# Mutating a nanobody against AerA

Target, AerA from Streptomycetaceae: MDNEVRHSVTRIWEDVLRLDDLAAGDNFFELGGHSLSASQVISRIRDSLQVEVSLAAFFEYPTIAELAHFVARQRALAHADGPRREKGEG

Starting nanobody, numbered sequentially: QVQLQESGGGLVQAGGSLRLSCAASGSILDQYFQGWYRQAPGKEREFVAAIEFFDLLFYRDSVKGRFTISRDNAKNTVYLQMNSLKPEDTAVYYCAAIRRKGRKSKFYWGQGTQVTVSS

In silico complex, binder last:
């Protein structure tokens, strides 16, 4: 269901951390990530996926799978609160 | 190699305070990340607070203003001062730390200390 989001998060992490072939279970901080690199990821997620992710959420959801699931959930909540009041357009 | 030991948990009434401690032994930590997580029965472990490089502080929104993380580098110890406790803060609290191992980092976890907040 959130394969698009997981793919995007994976690519963003690979770019920010300068790594390849990251797996869904990889932990950002065990890969050498820290608050500064997390901030870069947060900015890219905001720009590409229109989801605001706090640093606290990064510490809570430190694997690709966990963060992607959180981001997908936040996207669903943002669409529920957005201009879509009726089917088709909102 | 690295062992983290929590202490300071217990039973407290709502509105009360507790101070948790996490002492590290075996090796000196690199001080890149030290933090607290908690897990209530039937729930997933959740982030509480962290202190990072240069004493940067991070808090879960629900504990901001009530909890304070700090550390004493000379004692290799991290603290969590918990004020204005609520029943929803009831959980096992775990200390976590990251230590650099070569070019990679590894998370270390303590055994946990129970915090119970009664209404």
């Amino acid at each position: 269901m959130d394969n698009e989001v997981r793919h995007s998060v994976t690519r963003i992490w690979e770019d920010v951390l300068r790594l390849d072939d990251l797996a869904a279970g990889d932990n950002f901080f065990e890969l050498g990530g820290h608050s500064l690199s997390a901030s870069q990821v947060i900015s890219r997620i905001r720009d590409s996926l229109q989801v605001e992710v706090s640093l606290a959420a990064f510490f809570e959801y430190p694997t690709i799978a966990e963060l992607a699931h959180f981001v997908a959930r936040q996207r669903a909540l943002a669409h529920a609160d957005g201009p879509r009041r009726e089917k088709g357009e909102g | 190699q690295v062992q983290l030991q929590e202490s300071g948990g217990g039973l407290v009434q709502a509105g009360g305070s507790l101070r948790l401690s996490c002492a590290a032994s075996g090796s000196i930590l690199d001080q890149y990340f030290q933090g607290w997580y908690r897990q209530a029965p039937g729930k997933e472990r959740e982030f509480v607070a962290a202190i990072e490089f240069f004493d940067l502080l991070f808090y879960r929104d629900s504990v901001k203003g009530r909890f304070t993380i700090s550390r004493d580098n000379a004692k290799n110890t991290v603290y969590l001062q918990m004020n204005s406790l609520k029943p929803e803060d009831t959980a096992v609290y775990y200390c976590a730390a990251i230590r650099r191992k070569g070019r990679k980092s590894k998370f270390y976890w303590g055994q946990g200390t129970q915090v119970t907040v009664s209404s």

Every structure and binding effect here is a computational prediction, and none has been measured.

## Step 1: E52R/L56Q/F58S

Q: In the binder's CDR2, E52 hydrogen-bonds to target S35, L56 grazes it, and F58 lies against target S35, L55 and F59. What happens with arginine, glutamine and serine in their places?

A: The variant ranks far worse than the starting design, which remains the reference. Its placement is uncertain, but losing both a hydrogen-bond acceptor and an aromatic ring is plausibly costly.

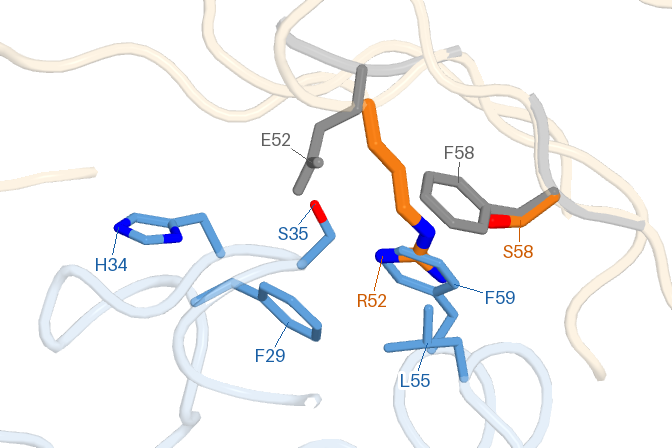
E52R/F58S overlaid on the reference pose near target F29, H34, S35, L55 and F59, with old side chains gray, new ones orange and target residues blue. These views use one predicted model apiece and draw its polar contacts as dashes; the text goes by what most predictions agree on, which may be fewer bonds.

## Step 2: F107R

Q: F107 in CDR3 rests on target N27 and E30, and its backbone hydrogen-bonds to E30. How does arginine compare?

A: Predicted binding is sharply reduced, and no reliable pose emerges. A positive charge near target E30 apparently cannot replace hydrophobic packing.

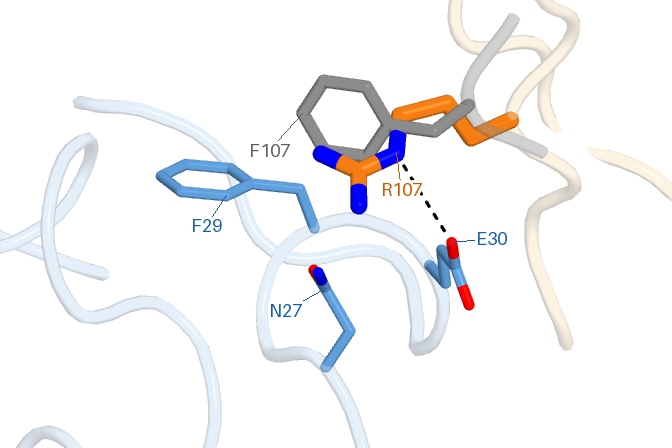
F107R beside target N27, F29 and E30.

## Step 3: F58Y/K104N/F107N

Q: Binder F58, against target S35, L55 and F59, gains a hydroxyl. In CDR3, asparagines replace K104, which has no steady partner, and F107, on target N27 and E30. What follows?

A: The calculation strongly disfavors the combination and cannot place it confidently. Another polar residue at 107 is a suspect, though the mutations are not separated.

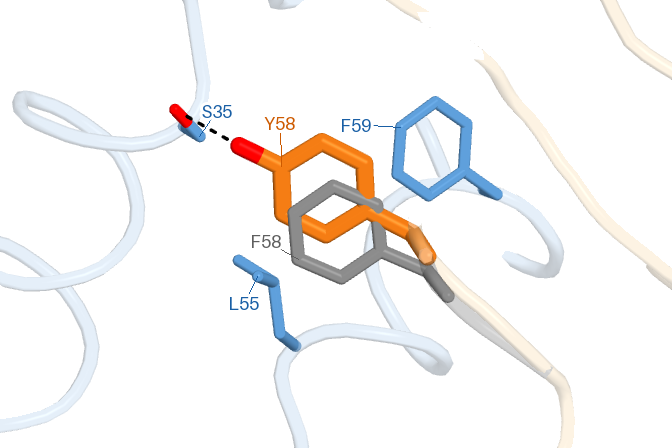
F58Y beside target S35, L55 and F59.

## Step 4: F58V/K106E/F107L

Q: Suppose binder F58 and F107, on target F59 and E30 respectively, turn aliphatic, while CDR3's K106, which brushes target E30, turns acidic?

A: This ranks worse, with no dependable pose. Valine may be too small for the ring's place, and the new glutamate may repel target E30.

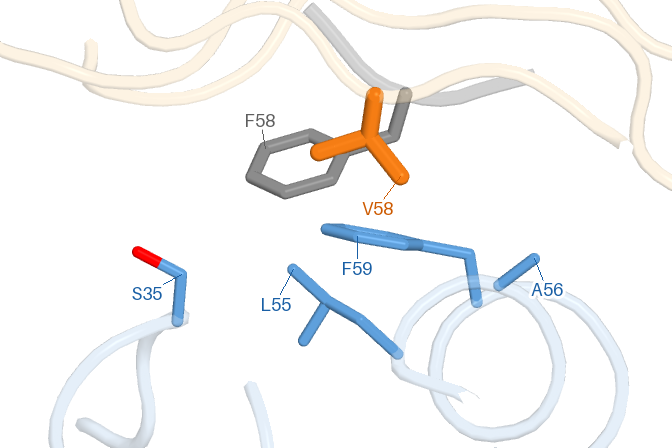
F58V among target S35, L55, A56 and F59.

## Step 5: L56N

Q: Binder L56 only skims target S35. What does a polar amide do here?

A: Predicted binding is essentially unchanged, and the reference keeps leucine. N56 finds no lasting contact, suggesting that this position contributes little.

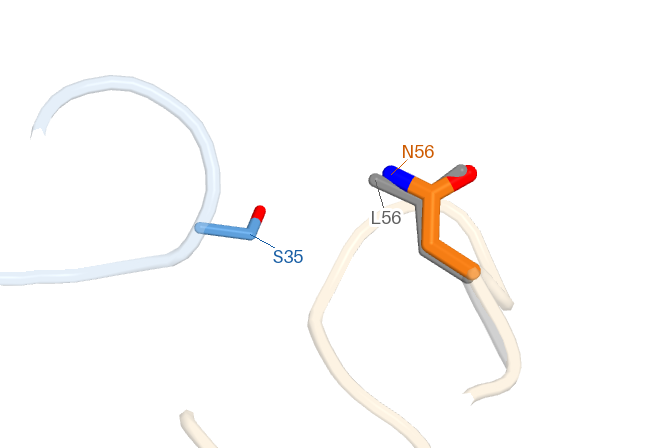
L56N near target S35.

## Step 6: S105G

Q: S105 in CDR3 lightly touches target F29 and E30. What if its side chain goes?

A: The design ranks better and becomes the reference. G105 forms a backbone-to-backbone hydrogen bond with target E30. Binder R100 now meets target G32 and bonds to the G33 backbone, while binder E52 reaches target H34. Glycine's flexibility probably lets the loop settle closer.

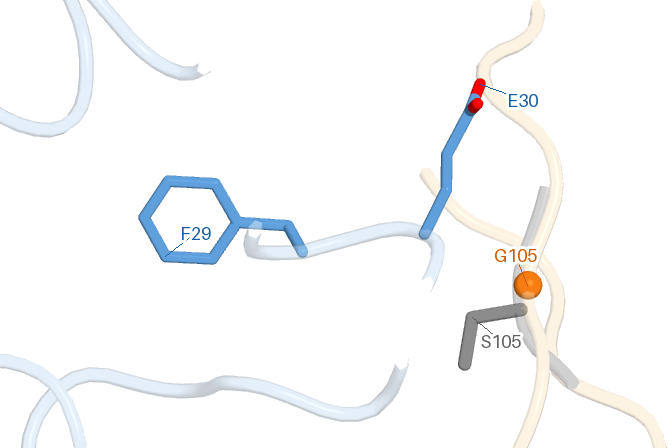
S105G beside target F29 and E30.

## Step 7: E52D/L56N/K106R

Q: Binder E52 touches target H34 and bonds to both the side chain and backbone of S35. Binder L56 and K106 graze target S35 and E30, respectively. How do aspartate, asparagine and arginine fare?

A: They make a poorer predicted binder and are dropped. D52 bonds to the target S35 side chain but misses its backbone, and binder F53 leaves target L36. Aspartate keeps the charge but seems to lack the reach.

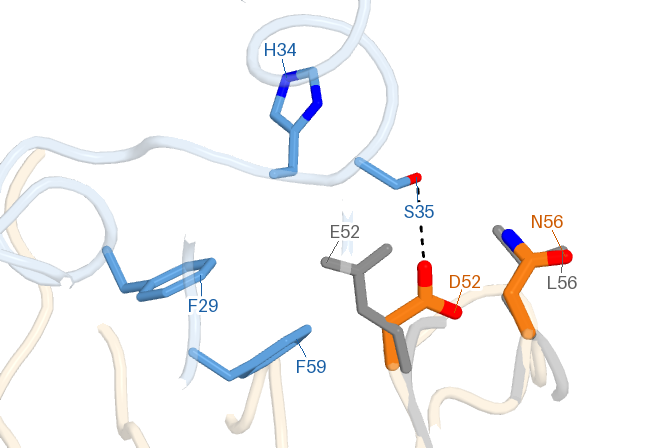
E52D/L56N near target F29, H34, S35 and F59.

## Step 8: I98L/R103E/G105D

Q: In CDR3, I98 leans on target F29, while R103 and G105 bond to the backbones of target L17 and E30. What comes of a leucine and two acids?

A: Predicted binding is greatly reduced, so the reference stands. L98 still touches target F29, but both hydrogen bonds vanish, as does binder R100's hold on target G32 and G33. Added bulk and negative charge may push the loop away from target E30.

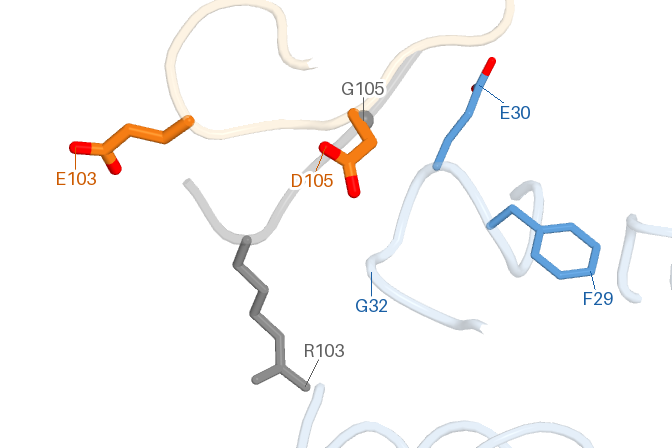
R103E/G105D near target F29, E30 and G32, with the old binder overlaid on the new pose.

## Step 9: E52D/L56H/R103E

Q: Binder E52, bonded to target S35, is shortened; L56, grazing that serine, becomes histidine; and R103, bonded to target L17, reverses charge. Where does this rank?

A: It ranks worse and is set aside. D52 again misses the target S35 backbone, H56 has no steady partner, and E103 merely brushes target L31 and G32. The lost hydrogen bonds probably outweigh new packing by binder F33 and A50.

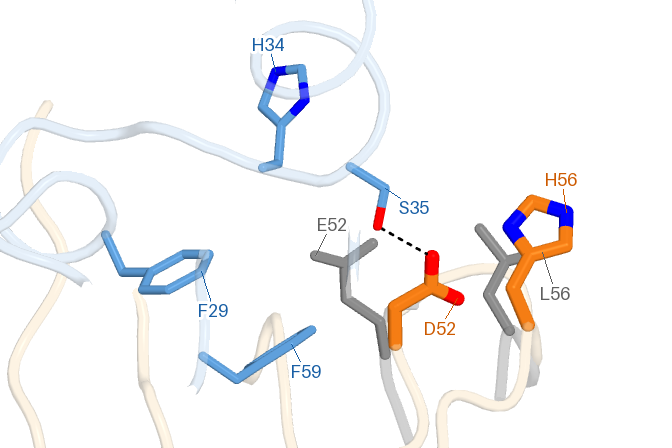
E52D/L56H near target F29, H34, S35 and F59.

## Step 10: F33W/I98N/F107I

Q: F33 in CDR1 touches target F59, binder I98 touches target F29, and binder F107 covers target N27, F29 and E30. What about a larger ring, an amide and a branched aliphatic chain, respectively?

A: This is a far better predicted binder, and the new reference. W33 spans target F29 and F59. N98 stays against target F29 and adds a hydrogen bond to its backbone, while I107 retains the packing and backbone bond with target E30. Binder Y37 and A50 also close in on target F59. Fuller aromatic packing and the added bond may explain the gain, but no single mutation can be credited.

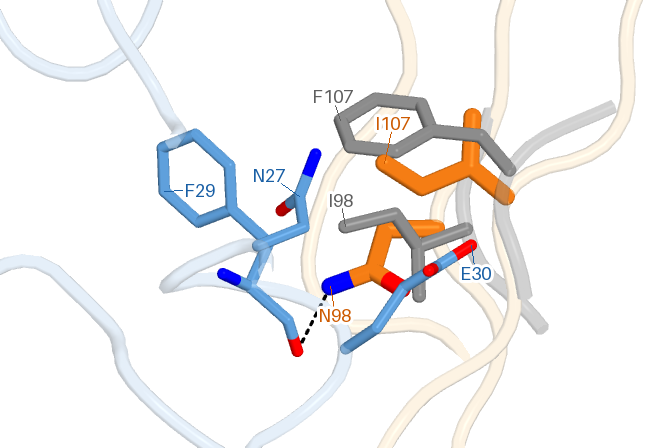
I98N/F107I beside target N27, F29 and E30.

## Step 11: F58D

Q: Binder F58 now sits against target L55 and F59. What does aspartate do there?

A: It is strongly disfavored by the calculation, leaving the pose unresolved and the reference in place. A short, charged side chain presumably suits this hydrophobic patch poorly.

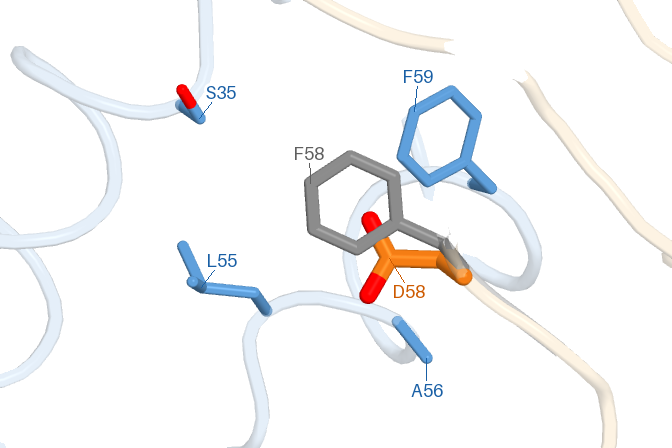
F58D overlaid on the reference pose near target S35, L55, A56 and F59.

## Step 12: F58K/N98H/G105V

Q: Binder F58 contacts target L55 and F59, while binder N98 and G105 bond to the backbones of target F29 and E30. How do lysine, histidine and valine compare?

A: They rank far worse and are not kept. Without a trustworthy pose, charge on the hydrophobic patch and crowding at 105 are only possible explanations.

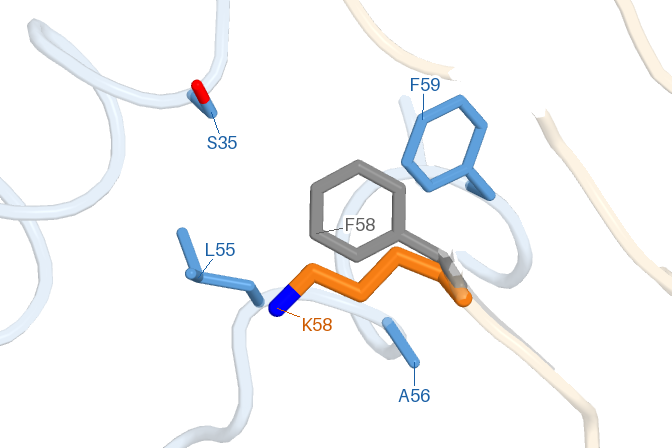
F58K overlaid on the reference pose near target S35, L55, A56 and F59.

## Step 13: W33F/E52D/N98L

Q: Binder W33 bridges target F29 and F59, and binder E52 and N98 bond to target S35 and F29. What if the first two shrink and the third becomes leucine?

A: Predicted binding is much reduced, and the reference holds. F33 still touches both target rings, but D52 and L98 lack the bonds to the target S35 and F29 backbones. Those losses may matter, even though binder R100 picks up a bond to target F29.

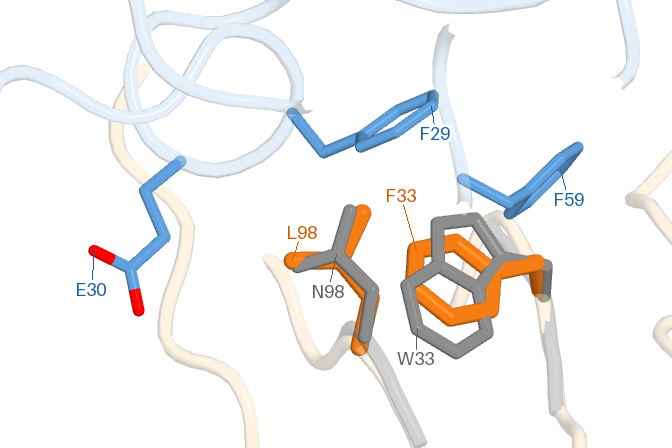
W33F/N98L among target F29, E30 and F59.

## Step 14: K104R

Q: Binder K104 now lies along target L31. What is the effect of arginine, with the same charge?

A: The two rank about equally, so lysine stays. R104 touches target E30 as well as L31, but the extra contact brings no evident benefit.

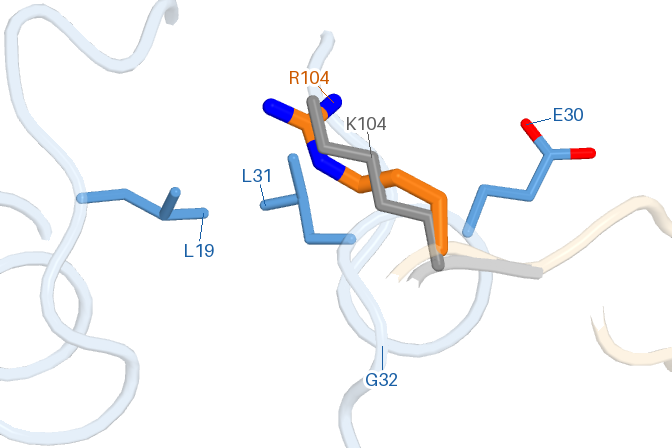
K104R near target L19, E30, L31 and G32.

## Step 15: F58Y

Q: What happens when binder F58, on target L55 and F59, gains a hydroxyl and nothing else changes?

A: Predicted binding stays about level, and the reference keeps phenylalanine. Y58 has the same partners, so the ring seems to be what counts. This points toward the CDR3 mutations in step 3, although that background differs.

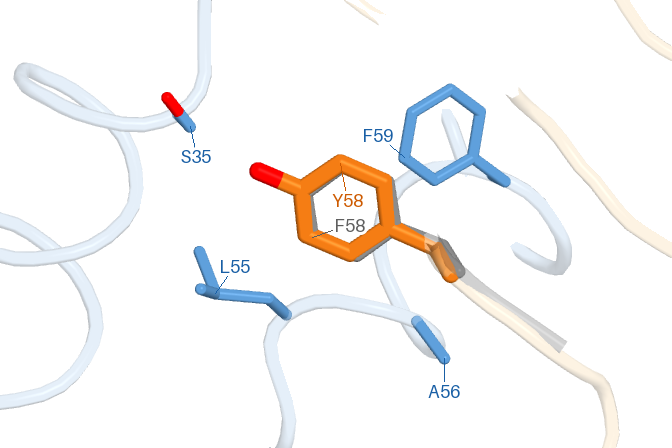
F58Y among target S35, L55, A56 and F59.

## Step 16: E52Y/K104R/I107V

Q: Binder E52 bonds to target S35, while binder K104 and I107 rest on target L31 and E30. What do tyrosine, arginine and valine bring?

A: The variant ranks far worse. Y52 reaches target F59 and keeps the S35 backbone bond, but loses the one to its side chain. R104 adds contact with target L19, while V107 keeps only its backbone bond to target E30. Binder F53 also leaves target H34. Since K104R alone is neutral, the mutations at 52 and 107 are the likelier causes.

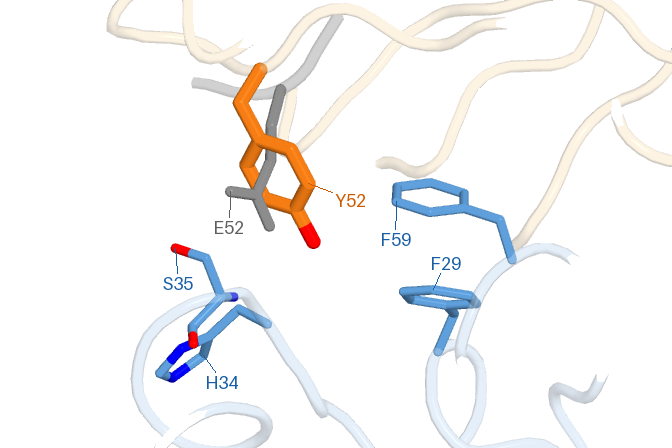
E52Y near target F29, H34, S35 and F59.

## What AerA wants from a binder

The best design is the reference from step 10. It carries F33W/I98N/S105G/F107I and ranks far better than the start.

Final sequence: QVQLQESGGGLVQAGGSLRLSCAASGSILDQYWQGWYRQAPGKEREFVAAIEFFDLLFYRDSVKGRFTISRDNAKNTVYLQMNSLKPEDTAVYYCAANRRKGRKGKIYWGQGTQVTVSS

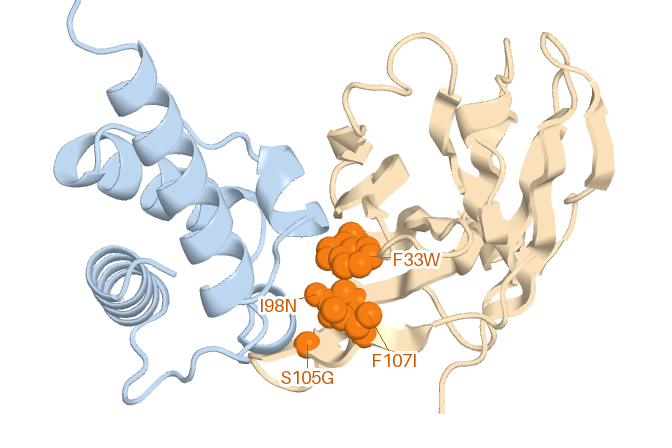
The final complex, with the target pale blue, the binder pale orange and side chains that differ from the start as orange spheres.

The predictions favor aromatic cover for target F29, L55 and F59: tryptophan at binder position 33, and phenylalanine or tyrosine at 58. In the binder's framework, which is never mutated, Y37 and F47 also contact target F59, and R60 forms a salt bridge with target E60.

Around that patch, they favor hydrogen bonds to the target's backbone: glutamate at binder position 52 for target S35, asparagine at 98 for target F29, and glycine at 105 and a hydrophobic isoleucine at 107 for target E30. Binder W33, N98 and I107 are supported as a set, while L56N and K104R make little difference.

The calculation disfavors aspartate at binder position 58 and arginine at 107, each tested alone. Combined mutations also suggest avoiding other non-aromatic residues at 58, shorter or bulkier replacements for E52, and aspartate or valine at 105.